Editing an antibody against a Streptomyces CdiA-CT protein

The target is a bacterial CdiA-CT RNase A domain-containing protein from Streptomyces.

Target sequence (residues named without a prefix): MRTRLRDDSSASSASSFKDLTSAQRFTQAALDDVDNADRIEKWIERVERRKQNNPGWDPNNSKIQPPIELSFNDVTGSTISGTDYAQNGDRAQASDTHKVRVVLRYRDGLNPPFTVVTSMPVN

Starting Fv (heavy chain H: and light chain L:, each numbered sequentially): VH: EVQLAESGGGLVQPGGSLRLSCAASGFTLSKNTMHWVRQVTGNGLEWVSTILRSGSTSYSDSVKGRFTVSRENAKNALFLQINGLRAGDTAVYYCARLIKIGGGWPFLWGRGTLVTVSS VL: DIQMTQSPSSLSASLGDRVTITCRASQTVYSRLNWYQQKPGKAPKLLIYGASNLHIGVPSRFSGSGSGTDFTLTISSLQPEDFATYYCQQITAVPGITFGQGTRLEIK

The two are predicted to dock like this:
Amino acid sequence: MRTRLRDDSSASSASSFKDLTSAQRFTQAALDDVDNADRIEKWIERVERRKQNNPGWDPNNSKIQPPIELSFNDVTGSTISGTDYAQNGDRAQASDTHKVRVVLRYRDGLNPPFTVVTSMPVN
Amino acid sequence: EVQLAESGGGLVQPGGSLRLSCAASGFTLSKNTMHWVRQVTGNGLEWVSTILRSGSTSYSDSVKGRFTVSRENAKNALFLQINGLRAGDTAVYYCARLIKIGGGWPFLWGRGTLVTVSS
Amino acid sequence: DIQMTQSPSSLSASLGDRVTITCRASQTVYSRLNWYQQKPGKAPKLLIYGASNLHIGVPSRFSGSGSGTDFTLTISSLQPEDFATYYCQQITAVPGITFGQGTRLEIK
């Protein structure tokens, strides 16, 4: 986020959910989506196979690629574009978002065997 | 050829238990998301339980704490342990395979097994 | 949970009639909606997947339409073998799969 604040014309946007309840609801919906759930299950299978076949490899370095995304009809949160912030500063206008992006990292020993590293509303 | 065959239903007293089985053929059960769905006589279909490919499980609120879904990979079979049975659990129990066709996610169903909880 | 409401609960119709059955979701299910036919003593049989895609082997008189919250199953010319109960199913999320209460289609 620091690079985004200083050169937002070349960086990503800043985003926030409305509140914690909204963040939990949209994140869980993105993970539970039937297509995303299938992707997550296939990713877990690949990590566990590699762990079994490669003693010494740390499976906890693995993240799902690309991140999990889901689009919604509902507003998921708001974002300020790096370009708008660079041009207008504190007067930059937030816009509504209708998607979330979720970064998962494998965590051996958990059920399910991953954690949410980042969840953010996006466009 | 039948791909899913349920068994283990029968007559049981309230508070009793049964273990339902679902034998799979023509595919590897553990590489598929599998479900249990029940149909109460005279009523519609109710999702009961899911087991994901990873082995993670989920349950409807109506059965949580009483029912346990599991699988045995060596037998290529899905199981549902149903405890603390009540009259409202009387139903035909189906196992179902979640499949992907193009962009859709339909169920393919077994033949069902009847559970009757005597009053 | 997403509530699925079918209308009507039952319907009497004559051979050759055009029949429509509706399914409404309490929130968007996008196009993640399936239609099943069930005859007495039998398992549900897939008719339509993904709201509008006809499953292989299903007669072309069946069609599905809709997205979001409102969905329709249509039988363009009713045949004797079509007297059955019809269910919609949403499958937007893996936990929380829900079905409509069913529409019983009877001969009149």

All structures and effects on binding described here come from computation, not from measurement.

1. Q: In CDR-L3, L:Ala93 rests against the target's Asp32. What does L:A93S do?

A: Predicted binding is improved, and this design becomes the parent, the running best on which edits are made. Serine keeps the same contact. A small hydroxyl may suit the acidic surroundings, but no new hydrogen bond appears to explain the gain.

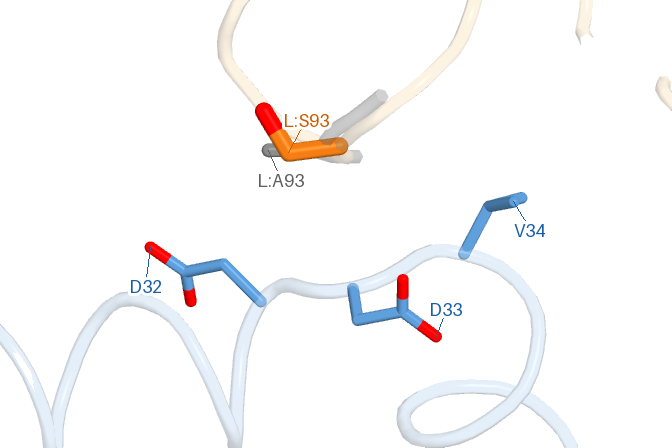
L:A93S beside Asp32, Asp33 and Val34, with the old side chain gray, the new one orange and target residues blue. Here and below, any dashes link polar atoms that lie close in one sampled model; only those that persist from model to model count as bonds in the text.

2. Q: In CDR-H2, H:Leu52 lies against Glu41, while H:Arg53 forms salt bridges with Asp38 and Glu45 near the like-charged Lys42. How does H:L52F with H:R53S fare?

A: The pair is strongly disfavored by the calculation and is dropped. The antibody can no longer be placed reliably. Losing a positive charge beside an acidic helix could be responsible, as could the bulkier ring; the two are not separated.

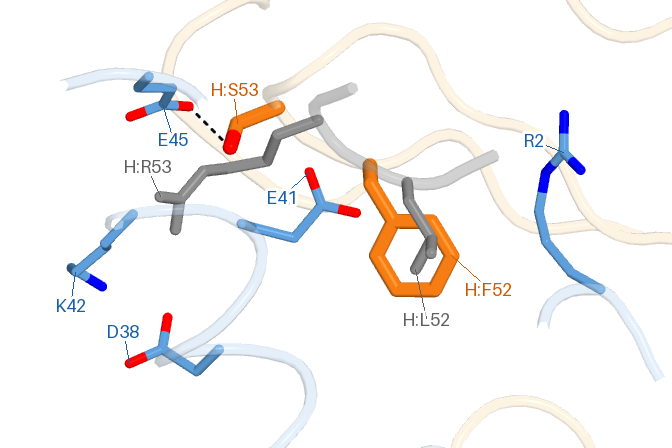
H:L52F and H:R53S with Asp38, Glu41, Lys42 and Glu45.

3. Q: In CDR-H3, H:Leu98 grazes Val34, and H:Trp105 covers Val34, Asp35 and Asp38, hydrogen-bonding to Asp35. What follows from H:L98D plus H:W105R?

A: The variant scores far below the parent, which stays. Its binding mode is uncertain. Arginine might complement the aspartates, but both edits put charge where nonpolar groups met Val34, and either could be costly.

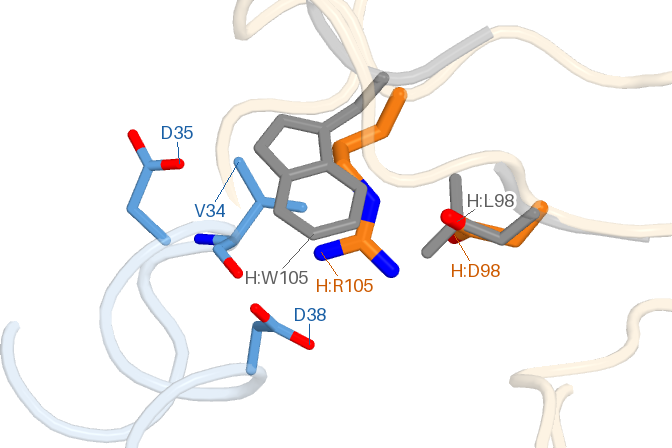
H:L98D and H:W105R overlaid on the parent's pose, near Val34, Asp35 and Asp38.

4. Q: L:Ser93 sits against Asp32. What is the effect of L:S93N?

A: The design is predicted to bind much more weakly, so serine remains. Asparagine still touches Asp32, and the contacts do not explain the drop. Perhaps only small side chains fit here, between neighbors whose backbones hydrogen-bond to the target.

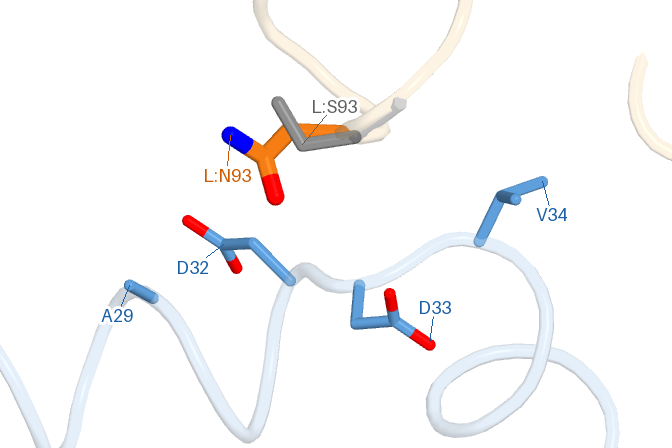
L:S93N with Ala29, Asp32, Asp33 and Val34.

5. Q: H:Leu52 meets the helix at Glu41. What happens with H:L52R alone?

A: It is favored by the calculation and joins the parent. Arginine maintains the Glu41 contact, and H:Ser54 now reaches Ile44. No salt bridge forms from the new residue in this model, so the benefit may come from general attraction to the acidic surface.

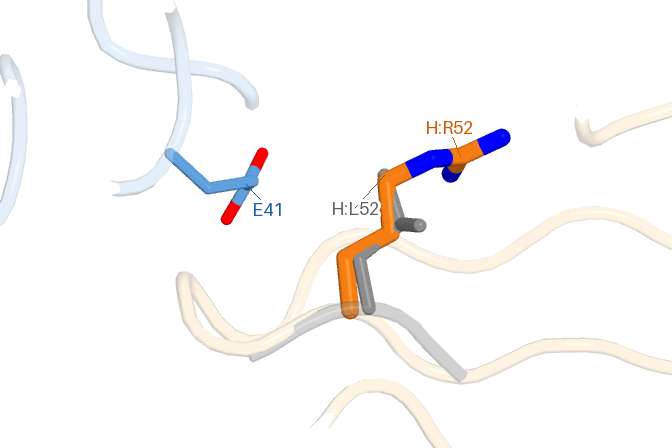
H:L52R next to Glu41.

6. Q: L:Thr92 in CDR-L3 makes a backbone-to-backbone hydrogen bond with Val34. How does L:T92D compare?

A: Predicted binding is sharply reduced, and threonine is kept. No dependable pose emerges. Aspartate has the same backbone groups, but its negative charge would probably be repelled by nearby Asp33.

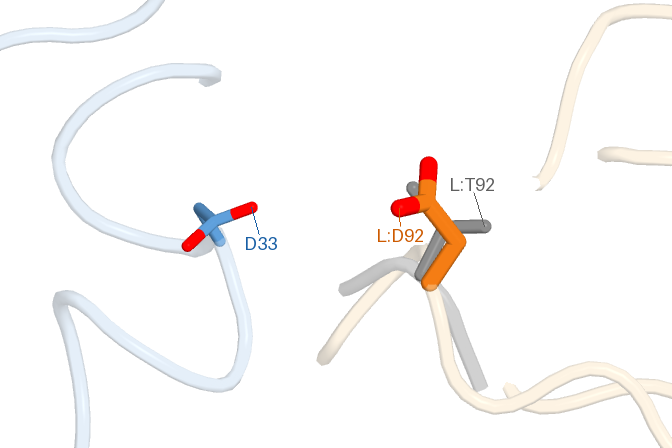
L:T92D overlaid on the parent's pose, beside Asp33.

7. Q: Also in CDR-L3, L:Ile91 only brushes Val34. What does L:I91F bring?

A: It scores far below the parent and is set aside. Phenylalanine does make fuller contact with Val34, so the contacts alone do not account for the loss. The ring may crowd the surrounding loops.

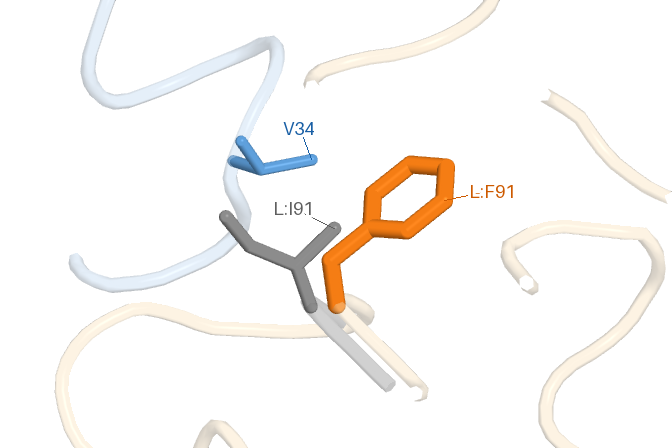
L:I91F near Val34.

8. Q: The backbone of L:Val94 hydrogen-bonds to that of Asp32. What comes of L:V94Y?

A: The calculation strongly disfavors it, and valine stays. Tyrosine preserves the backbone bond and lies against Val34 and Ala37, while H:Ser54 loses Ile44. The larger side chain may nudge the antibody out of its fit elsewhere.

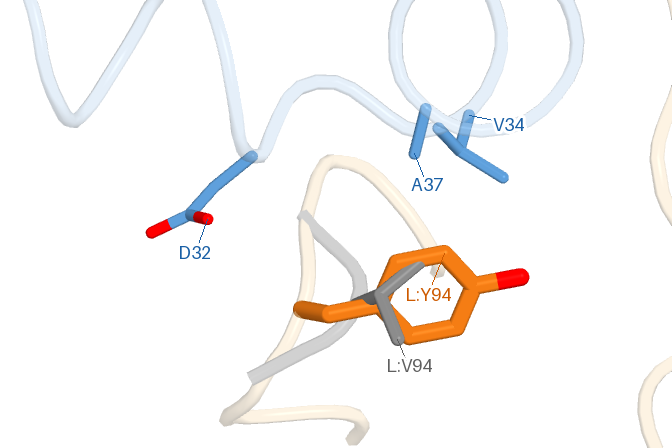
L:V94Y with Asp32, Val34 and Ala37.

9. Q: H:Ser56 in CDR-H2 touches Pro112, and L:Pro95 in CDR-L3 touches Asp32. How do H:S56W and L:P95T perform together?

A: The design is predicted to bind more tightly, and both edits enter the parent. Tryptophan spans Leu31, Pro112 and Phe114, a nonpolar patch where helix, loop and strand meet. Threonine hydrogen-bonds to Asp32, which L:Val94 also now rests against. H:Arg52 gains a salt bridge to Asp32 and a hydrogen bond to the Leu31 backbone, while H:Arg53 loses its backbone hydrogen bond to Glu41. Nonpolar burial and better partners for Asp32 could both help, but neither edit can be credited alone.

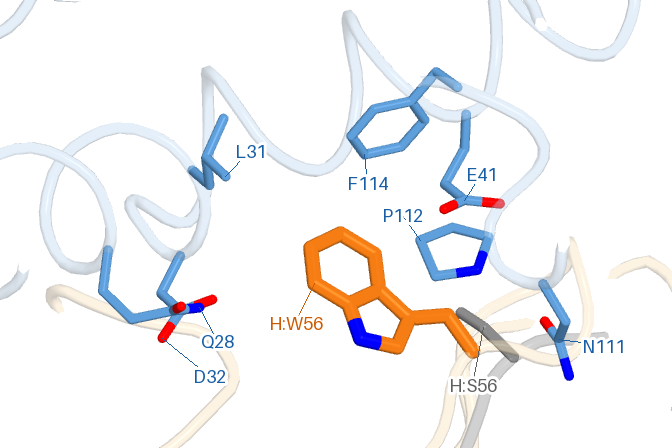
H:S56W with Leu31, Asp32, Glu41, Asn111, Pro112 and Phe114.

10. Q: H:Arg53 pairs with Asp38 and Glu45 and touches Glu41. In CDR-L1, L:Arg32 pairs with Asp33 and Asp35 and touches Val34. What do H:R53K and L:R32L do?

A: Predicted binding is essentially unchanged, and the parent stands. Lysine retains Asp38 and Glu41 but not Glu45. Leucine only skims Val34, and L:Ser93 loses its Asp32 contact. The missing salt bridges seem dispensable, perhaps because water competes for such charges, though the edits could offset each other.

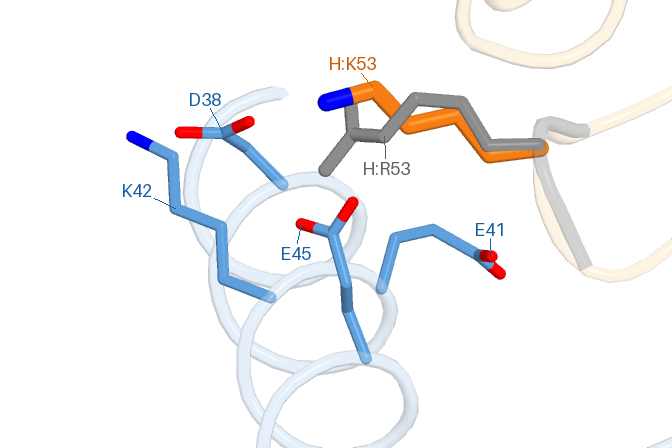
H:R53K with Asp38, Glu41, Lys42 and Glu45.

11. Q: L:Ser93 adjoins Asp32 in the current parent. What happens on reverting it with L:S93A?

A: The two designs score about level, so serine is retained. Alanine keeps the contact, though L:Val94 no longer leans on Asp32. Serine's advantage in round 1 apparently depends on context; small size may matter more than the hydroxyl.

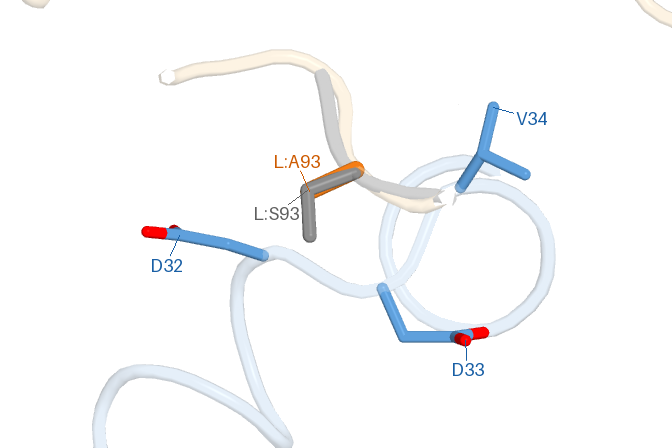
L:S93A with Asp32, Asp33 and Val34.

12. Q: L:Arg32 bridges Asp33 and Asp35 and lies against Val34. How does L:R32K fare?

A: The calculation shows no real preference, and arginine stays. Lysine holds Asp35 and Val34 but lets go of Asp33, and L:Ser93 loses Asp32. Together with round 10, this suggests a tolerant position.

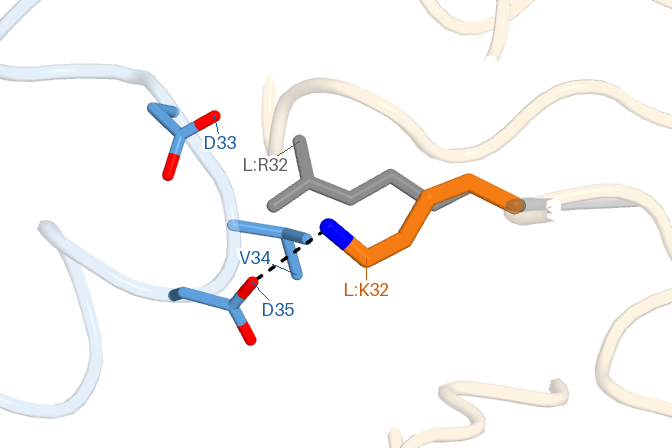
L:R32K with Asp33, Val34 and Asp35.

13. Q: H:Arg52 engages Asp32, Glu41 and the Leu31 backbone, while H:Trp56 covers Leu31, Pro112 and Phe114. What results from H:R52N with H:W56F?

A: Predicted binding is reduced, and neither edit is kept. Asparagine touches only Glu41, and phenylalanine meets Asn111 and Pro112 while missing Leu31 and Phe114. H:Ser54 loses Ile44, and L:Thr95 loses its hydrogen bond to Asp32. Both replacements may be too short, although their shares of the loss are unknown.

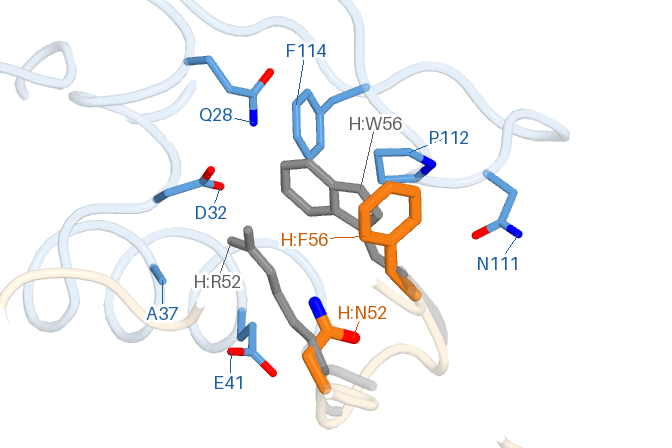
H:R52N and H:W56F with Asp32, Ala37, Glu41, Asn111, Pro112 and Phe114.

14. Q: L:Thr28 in CDR-L1 makes glancing contact with the loop residue Asn73. What does L:T28L change?

A: It scores about the same as the parent and is not carried forward. Leucine settles against Asn73, and H:Arg53 adds a hydrogen bond to the Asp38 backbone. A nonpolar contact with a polar residue at the rim probably offers little.

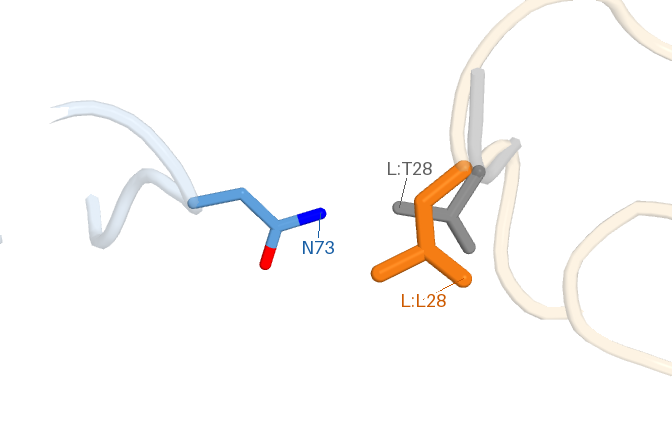
L:T28L beside Asn73.

15. Q: H:Arg52 bonds to Asp32 and the Leu31 backbone and touches Glu41. What is the effect of H:R52I?

A: The variant is predicted to bind more weakly, so arginine remains. Isoleucine keeps only Glu41. H:Trp56 also loses Leu31 and Phe114, and H:Ser54 loses Ile44. In line with round 5, a long, positive side chain seems best suited here, and it may also help seat the rest of CDR-H2.

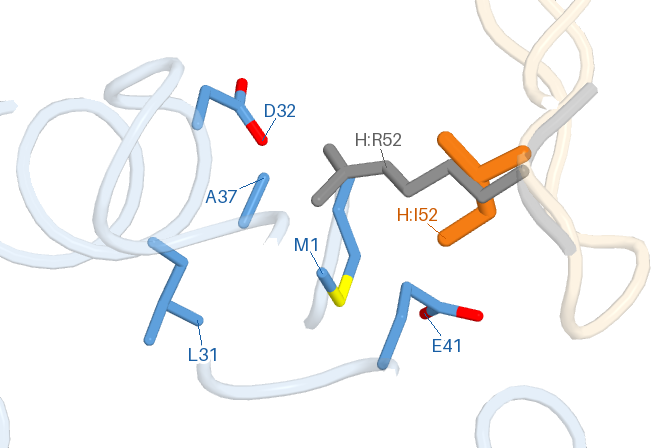
H:R52I with Leu31, Asp32, Ala37 and Glu41.

16. Q: H:Ser54 hydrogen-bonds to Glu41 through both backbone and side chain, and touches Ile44. How does H:S54E compare?

A: It is disfavored by the calculation and is not adopted. Glutamate forfeits those interactions, touches Pro112 and sits close to the like charge of Glu41. H:Thr33 picks up a hydrogen bond to Glu41, but H:Arg52 trades Glu41 for Ala37, H:Arg53 loses its Asp38 salt bridge, and L:Ser93 loses Asp32. Repulsion probably drives this rearrangement.

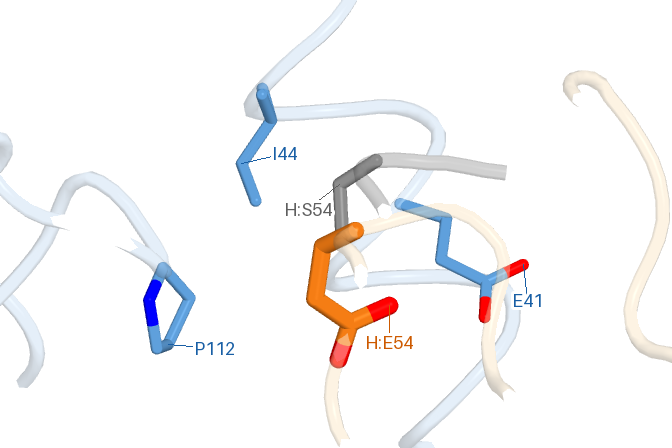
H:S54E with Glu41, Ile44 and Pro112.

The best design overall comes from round 9 and carries H:L52R, H:S56W, L:A93S and L:P95T. It scores far above the starting antibody, and its interface is modelled with confidence.

Final sequence: VH: EVQLAESGGGLVQPGGSLRLSCAASGFTLSKNTMHWVRQVTGNGLEWVSTIRRSGWTSYSDSVKGRFTVSRENAKNALFLQINGLRAGDTAVYYCARLIKIGGGWPFLWGRGTLVTVSS VL: DIQMTQSPSSLSASLGDRVTITCRASQTVYSRLNWYQQKPGKAPKLLIYGASNLHIGVPSRFSGSGSGTDFTLTISSLQPEDFATYYCQQITSVTGITFGQGTRLEIK

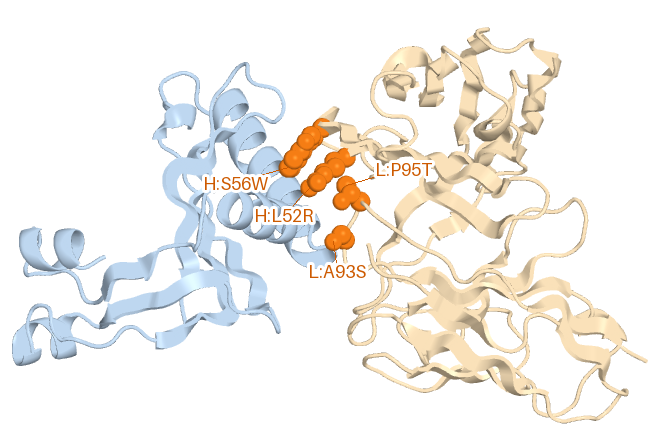
The final complex, with the target pale blue, the antibody pale orange and the side chains that differ from the start as orange spheres.

What does this target want? The predictions favor positive charges and hydrogen-bond donors along its acidic helical surface: arginine at H:52 for Asp32, serine at H:54 for Glu41, and arginine or lysine at H:53 for Asp38, which H:Lys100 also engages. They favor large aromatic cover from H:Trp105 over Val34 and from H:Trp56 over Leu31, Pro112 and Phe114, although neither tryptophan is tested alone.

In CDR-L3, the calculations prefer compact residues. L:Thr92 and L:Val94 supply backbone hydrogen bonds to Val34 and Asp32, L:93 takes serine or alanine, and L:Thr95, introduced alongside H:Trp56, hydrogen-bonds to Asp32. L:28 and L:32 appear more permissive.

The predictions argue against acidic side chains at H:54 and L:92, against larger ones at L:91, L:93 and L:94, and against replacing H:Arg52 with a shorter, uncharged residue.